A glutamate at the end of a helix is the most distinctive residue of this site on the HMA domain-containing protein: three residues of one antibody loop converge on it. The binder is an antibody Fv. Its structures, and every conclusion about its binding, come from computational prediction rather than measurement.

Target sequence: MANITLTVKGMSCMGCVKSVKGVLEAIKGVSKVDVDLASGKTIIEYDAPIDVSVFEKAIDEAGFEVEQ

Starting design: VH: QVQLVESGGGVVRPGRSLRLSCAASGFTISKSSMNWVRQAPGKGLEWVAYIYRKDGEKYYRDSVKGRFTISRDDSKNTLYLQMNSLRTEDTAVYYCARKGQGGDEVLGAPPGFDVWGLGTTVTVSS VL: DIVMTQSPLSLSVTPGEPASISCRSSQSPPGKYYGRLLDWYLQKPGHSPQLLIYLLDIRFSGVPDRFSGSGSGTEYTLKISRVEAEDVGVYYCMQRWNYPRTFGQGTKLEIK

Computed backbone of the complex, before any changes:
Amino acid sequence: MANITLTVKGMSCMGCVKSVKGVLEAIKGVSKVDVDLASGKTIIEYDAPIDVSVFEKAIDEAGFEVEQ
Amino acid sequence: QVQLVESGGGVVRPGRSLRLSCAASGFTISKSSMNWVRQAPGKGLEWVAYIYRKDGEKYYRDSVKGRFTISRDDSKNTLYLQMNSLRTEDTAVYYCARKGQGGDEVLGAPPGFDVWGLGTTVTVSS
Amino acid sequence: DIVMTQSPLSLSVTPGEPASISCRSSQSPPGKYYGRLLDWYLQKPGHSPQLLIYLLDIRFSGVPDRFSGSGSGTEYTLKISRVEAEDVGVYYCMQRWNYPRTFGQGTKLEIK
Repeated sequence: MANITLTVKGMSCMGCVKSVKGVLEAIKGVSKVDVDLASGKTIIEYDAPIDVSVFEKAIDEAGFEVEQ
Repeated sequence: QVQLVESGGGVVRPGRSLRLSCAASGFTISKSSMNWVRQAPGKGLEWVAYIYRKDGEKYYRDSVKGRFTISRDDSKNTLYLQMNSLRTEDTAVYYCARKGQGGDEVLGAPPGFDVWGLGTTVTVSS
Repeated sequence: DIVMTQSPLSLSVTPGEPASISCRSSQSPPGKYYGRLLDWYLQKPGHSPQLLIYLLDIRFSGVPDRFSGSGSGTEYTLKISRVEAEDVGVYYCMQRWNYPRTFGQGTKLEIK
């Protein structure tokens, strides 16, 4: 059981939030995704060994960036 | 201000090669994922190839895989499509297109193919 | 490959009247929200395609609010609440949740 927090840039509406949530929830092993529109904070709970680059690529495919 | 301009199209016989260029201005091409999309005469749009901005990973439609190579030259701010072993079914107008990226509301656009070139025509006929 | 099937293939609309274009995918996208990676394009006569709607239902900058997108599962819809002469062209949906990316076959919109 693991937990990571990322800050996602570029989300301007709930449609963006749902899109980020969707690409992350589709990753095998992800159990919960919480996204805050105002801050961009994205909390991912997962129970498989997943490299953080997998989350970053999924977010980029949706069209958003992870803040460094 | 943001612009894509394709060149390098022409008329060639089957089995020959062409190299298409797509010059970018108003943005840095290496910071965007880029696509080639084609349209055969009187037909719809067909996605051809994609290069991922971060690691340069490349994707192709099956019908061109092994024959076409997408690449970019960051020093020239230019995207390329090398097309080998051309077939008559490759006849089309070829567009380059940028995938938009959120996070910069002045330059960035929301995801989708937000900037397209004018296209360059490739005709493969015997 | 995911086949995107548009309906109708051709529309003839009186200015001021609504239009509706559907797009159906041959496979369900994974998960509840992954199908949001569905975009709409307009190709006006003699021009390159232009983005209209991205991420299912978000209008691209400068696109009038008479355009709207919706959908879920395998069924997606573009609606134009009041068609204007400038809307003439061919409309395409495109899915980008799977490789290869695929477009619908296009819907030609004309003014009656």

The prefixes H: and L: mark the heavy and light chains, each numbered sequentially, and unprefixed residues belong to the target. The glutamate, Glu61, initially meets L:Arg96, L:Tyr99 and L:Arg101 of CDR-L3. The heavy chain covers nearby Lys57 and Asp60 and the loop from Gly63 to Glu65, while CDR-L1 follows the helix from Gly15 to Ala26. Each variant is compared with the reference, the best design so far.

## Variant 1

Combining H:R53Y, H:K99Y and H:G102N gives a far poorer predicted binder than the start. In the reference, H:Arg53 forms salt bridges with Asp60 and Glu65, while H:Lys99 and H:Gly102 hydrogen-bond to the backbones of Asp60 and Gly63, respectively. The variant cannot be placed reliably. Losing two positive charges beside an acidic patch is a plausible cause, although no change is isolated.

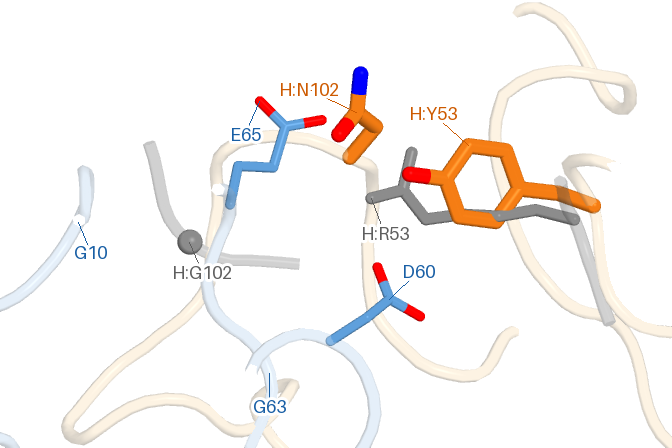
H:G102N and H:R53Y are overlaid on the reference pose near Gly10, Asp60, Gly63 and Glu65, with old side chains gray, new ones orange and target residues blue. In every panel, a dashed line is a polar contact in that particular model; the discussion ignores those that don't recur across predictions.

## Variant 2

With H:K99L, H:G103L and L:R96N, the design ranks far worse. H:Lys99 and L:Arg96 had donated hydrogen bonds to the backbones of Asp60 and Glu61, and H:Gly103 had grazed Lys9 and Gly10. The new arrangement is uncertain, but a leucine side chain cannot replace the lysine's bond, and added bulk at H:103 may crowd the target.

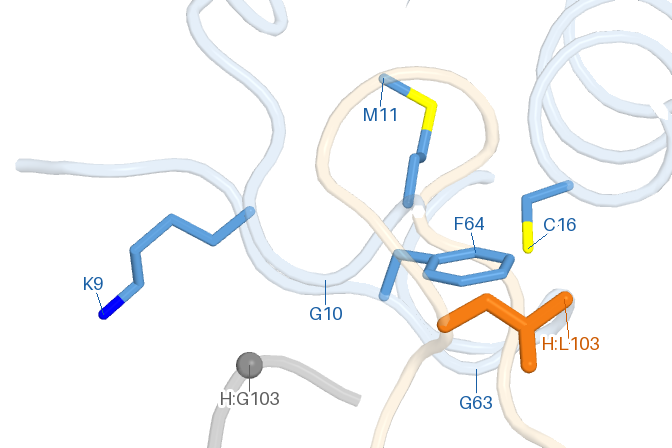
H:G103L is overlaid on the reference pose with Lys9, Gly10, Met11, Cys16, Gly63 and Phe64.

## Variant 3

Together, H:G102A and L:G31S are predicted to strengthen binding greatly. H:Ala102 keeps the main-chain hydrogen bond with Gly63 and now also rests against Gly10 and Phe64. L:Ser31 bonds to the backbone of Gly22, where glycine had no lasting contact. Both small side chains appear to fill unused space, though their contributions cannot be separated. Despite a new approach of H:Asp104 to the like-charged Glu65, this variant becomes the reference.

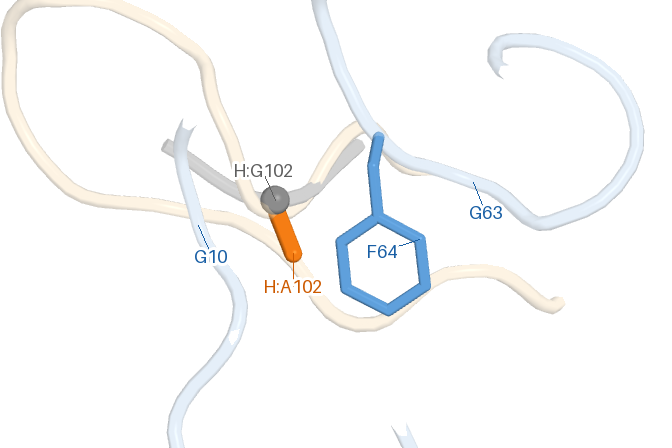
H:G102A is shown with Gly10, Gly63 and Phe64.

## Variant 4

The pair H:G100R and L:R96K makes the design much less likely to bind, by the model. H:Gly100 had lightly touched Gly63, and L:Arg96 had bonded to the Glu61 backbone. Arginine may not fit in the glycine's place, or the shorter lysine may miss its partner. Without a dependable structure, both remain conjectures.

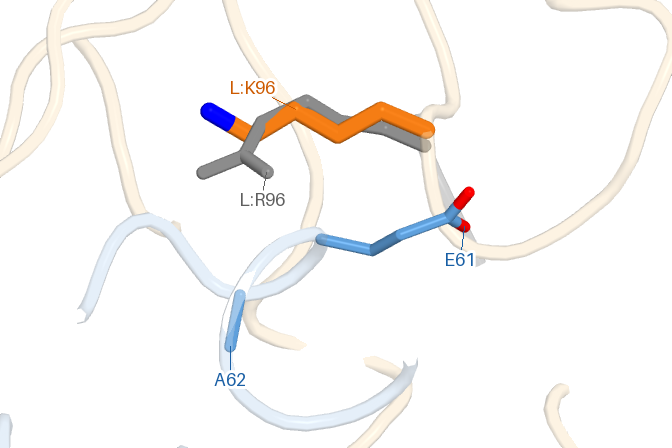
L:R96K is shown beside Glu61 and Ala62.

## Variant 5

A design carrying H:D55Y and H:G100E is predicted to bind far more weakly. Tyrosine cannot keep the salt bridge that H:Asp55 makes with Lys57, and glutamate adds bulk and charge near Gly63. No convincing complex emerges. Poor outcomes with either charge at H:100 hint at limited room, although each comes with another change.

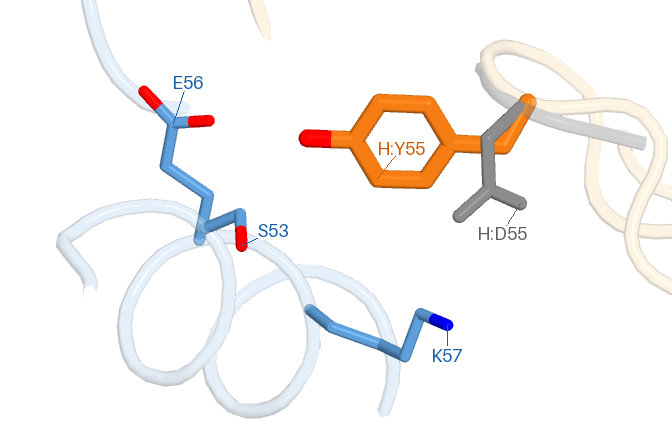
H:D55Y is overlaid on the reference pose near Ser53, Glu56 and Lys57.

## Variant 6

Pairing H:D55Y with L:R101Y ranks far worse than the reference. The salt bridges to Lys57 and Glu61 disappear: H:Tyr55 only brushes Ser53 and Glu56, and L:Tyr101 finds no regular partner. Elsewhere, H:Lys99 loses its salt bridge to Asp60, L:Ser31 its bond to Gly22 and L:Leu37 its contact with Val23, suggesting a broadly loosened interface.

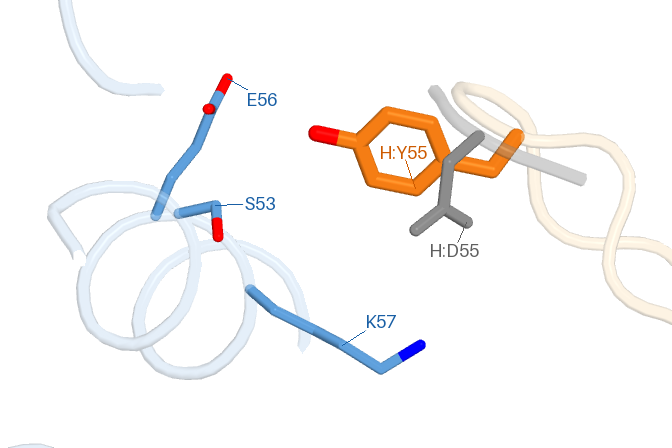
H:D55Y is shown with Ser53, Glu56 and Lys57.

## Variant 7

With H:K99R alone, the design is predicted to bind more tightly. Arginine retains the lysine's salt bridge and backbone bond at Asp60, and also lies against Glu61 and bonds to its backbone. Its broad guanidinium group seems well suited to spanning adjacent carbonyls at a helix end. H:Tyr50 and H:Tyr52 also gain contact with Glu61, while L:Leu37 leaves Ala62. The change is carried forward.

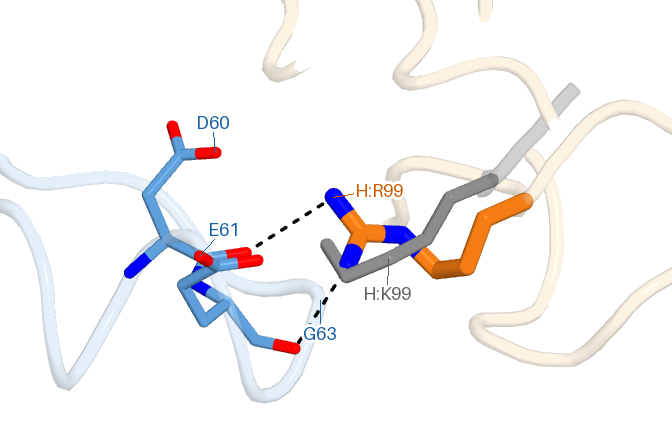
H:K99R is shown with Asp60, Glu61 and Gly63.

## Variant 8

L:S31D yields a poorer predicted binder. The serine hydroxyl had donated a hydrogen bond to the Gly22 backbone, whereas aspartate lacks that donor and sets a negative charge near Glu25. A new bond between H:Tyr52 and Asp60 apparently does not compensate.

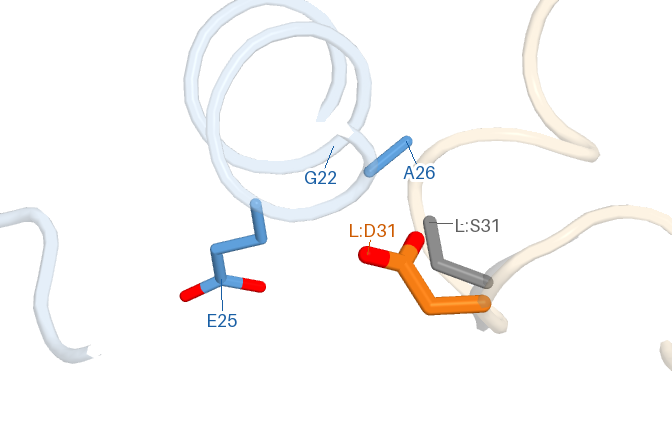
L:S31D is shown beside Gly22, Glu25 and Ala26.

## Variant 9

Introducing H:P111L and L:Y33R is predicted to weaken binding sharply. H:Pro111 had sat against Gly63, and L:Tyr33 against Lys18 and Lys21. The variant's placement is unresolved. Removing proline may loosen CDR-H3, and arginine may be repelled by the lysines.

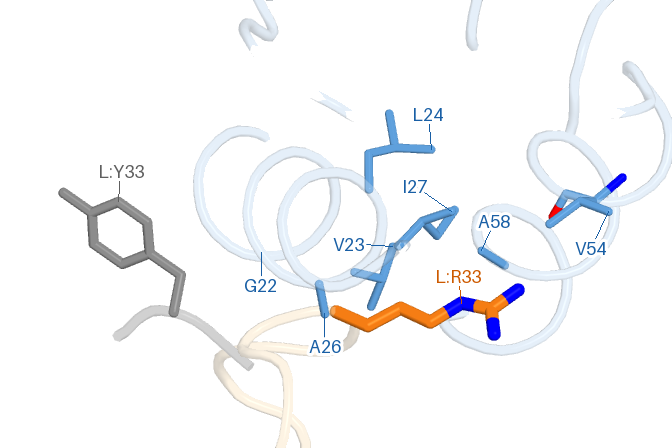
L:Y33R is overlaid on the reference pose with Gly22, Val23, Leu24, Ala26, Ile27, Val54 and Ala58.

## Variant 10

The combination of H:Y50K and L:R36H ranks worse. H:Lys50 trades the tyrosine's hydrogen bond and packing at Glu61 for a salt bridge, and H:Arg99 no longer lies against that glutamate. L:His36 touches Lys18 and Ser19 but lacks the arginine's hydrogen bonds to Ser19 and the Gly15 backbone. The new ion pair seems insufficient to offset these losses.

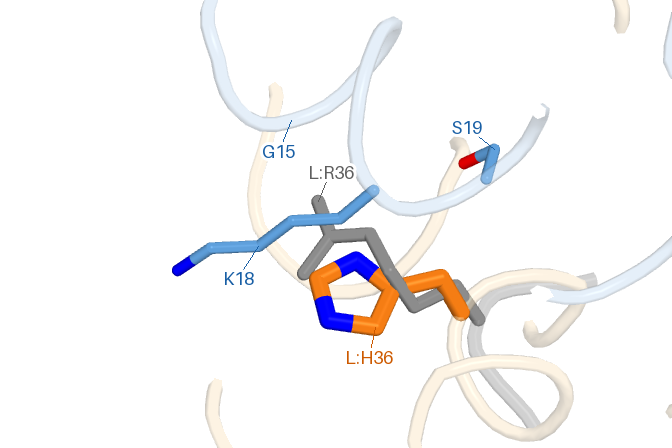
L:R36H is shown with Gly15, Lys18 and Ser19.

## Variant 11

After H:R99K and H:L107Y, the model finds binding less likely. Lysine keeps only the bond to the Asp60 backbone, and H:Tyr50 and H:Tyr52 lose their hold on Glu61. Neither residue at H:107 engages the target consistently, so the reversal of variant 7 is the likelier cause.

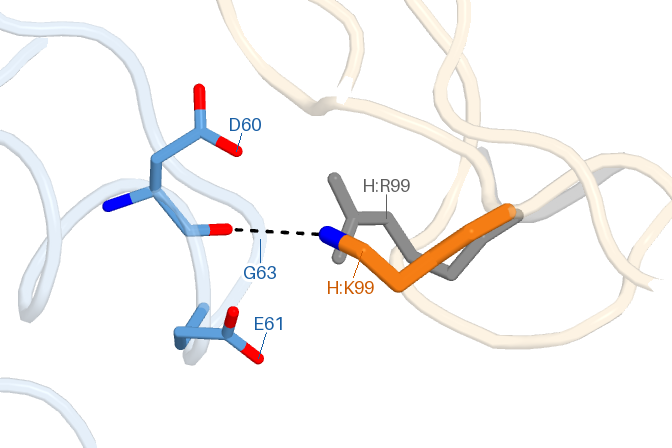
H:R99K is shown with Asp60, Glu61 and Gly63.

## Variant 12

H:D55G leaves predicted binding about the same. In this reference the aspartate only skims Lys57, so glycine, which makes no stable contact, probably gives up little. New contacts with Asp60, Phe64 and Glu65 elsewhere bring no clear advantage, and the reference is kept.

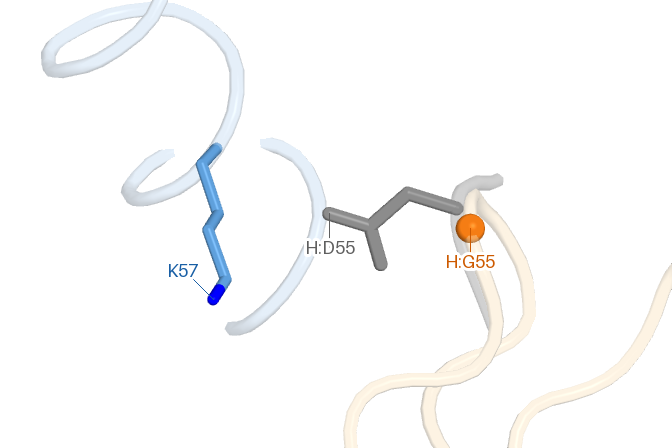
H:D55G is shown beside Lys57.

## Variant 13

The H:Y52H variant is predicted to bind more weakly. Tyrosine had lain across Lys57, Asp60 and Glu61, whereas the smaller histidine offers just a hydrogen bond to Asp60. H:Tyr50 and H:Arg99 lose their packing against Glu61, and H:Lys54 its salt bridge with Asp60. Broad aromatic coverage appears more valuable here than the polar bond.

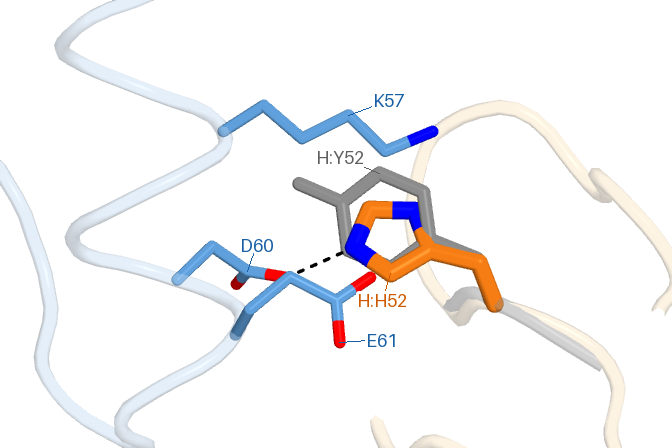
H:Y52H is shown with Lys57, Asp60 and Glu61.

## Variant 14

Making H:Y52N, H:R99P and H:P111F at once produces a much poorer predicted binder. It removes the tyrosine and arginine that clasp Asp60 and Glu61, along with the proline against Gly63. Relocating a proline could also reshape CDR-H3, but the modelled complex is too uncertain to assign a cause.

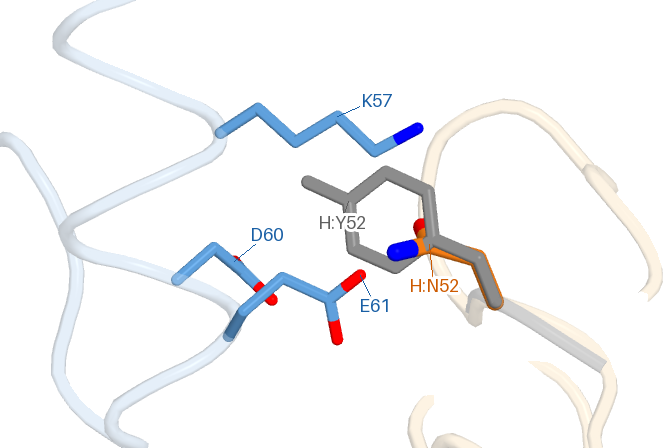
H:Y52N is overlaid on the reference pose near Lys57, Asp60 and Glu61.

## Variant 15

With H:Q101L, L:Y33D and L:Y99F, the design ranks better and becomes the reference. H:Leu101 exchanges the glutamine's bond to the Phe64 backbone for wider packing along Gly63, Phe64 and Glu65, and L:Leu37 regains Ala62. The other changes look costly. L:Asp33 keeps Lys18 but loses Lys21 and approaches the like-charged Glu25, while L:Phe99 lacks the hydroxyl that bonded to Glu61. H:Arg53 also loses its salt bridge to Glu65. The leucine's packing may outweigh such losses, but the contacts do not fully explain the gain.

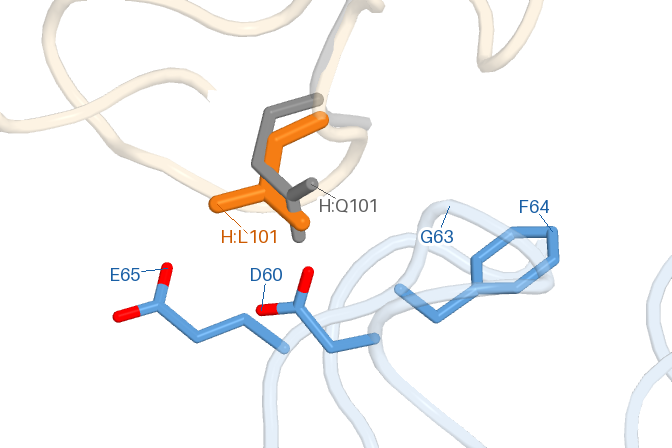
H:Q101L is shown with Asp60, Gly63, Phe64 and Glu65.

## What the predictions favor

Variant 15 is the best design overall and ranks far better than the start. It carries H:K99R, H:Q101L, H:G102A, L:G31S, L:Y33D and L:Y99F.

Final design: VH: QVQLVESGGGVVRPGRSLRLSCAASGFTISKSSMNWVRQAPGKGLEWVAYIYRKDGEKYYRDSVKGRFTISRDDSKNTLYLQMNSLRTEDTAVYYCARRGLAGDEVLGAPPGFDVWGLGTTVTVSS VL: DIVMTQSPLSLSVTPGEPASISCRSSQSPPSKDYGRLLDWYLQKPGHSPQLLIYLLDIRFSGVPDRFSGSGSGTEYTLKISRVEAEDVGVYYCMQRWNFPRTFGQGTKLEIK

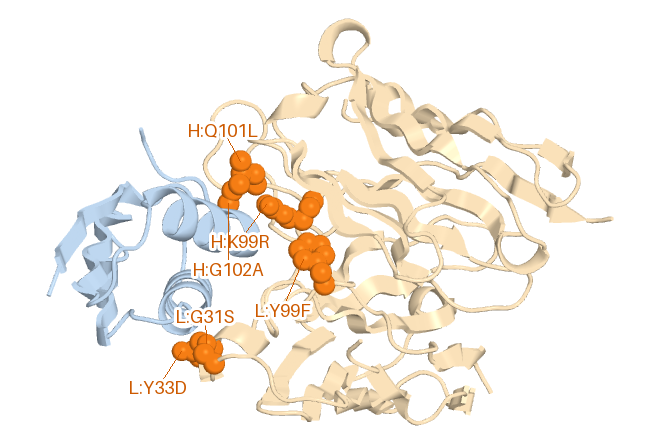
The final complex has the target in pale blue and the binder in pale orange, with side chains that differ from the start as orange spheres.

Around Asp60 and Glu61, the predictions favor positive hydrogen-bond donors flanked by aromatic rings. Single changes support arginine over lysine at H:99 and tyrosine over histidine at H:52. H:Tyr50, H:Arg53, L:Arg96 and L:Arg101 complete this network, though they are tested only in combinations.

Along Gly63 and Phe64, the favored design is nonpolar, with H:Leu101, a small H:Ala102 and H:Pro111. On the other helix, it places the donors L:Ser31 and L:Arg36 against the backbone at Gly22 and Gly15. The side chain at H:55 appears dispensable.

The predictions disfavor aspartate at L:31, as well as combinations that put large residues at H:100 or H:103, replace H:Pro111, or strip positive charge from around Asp60 and Glu61.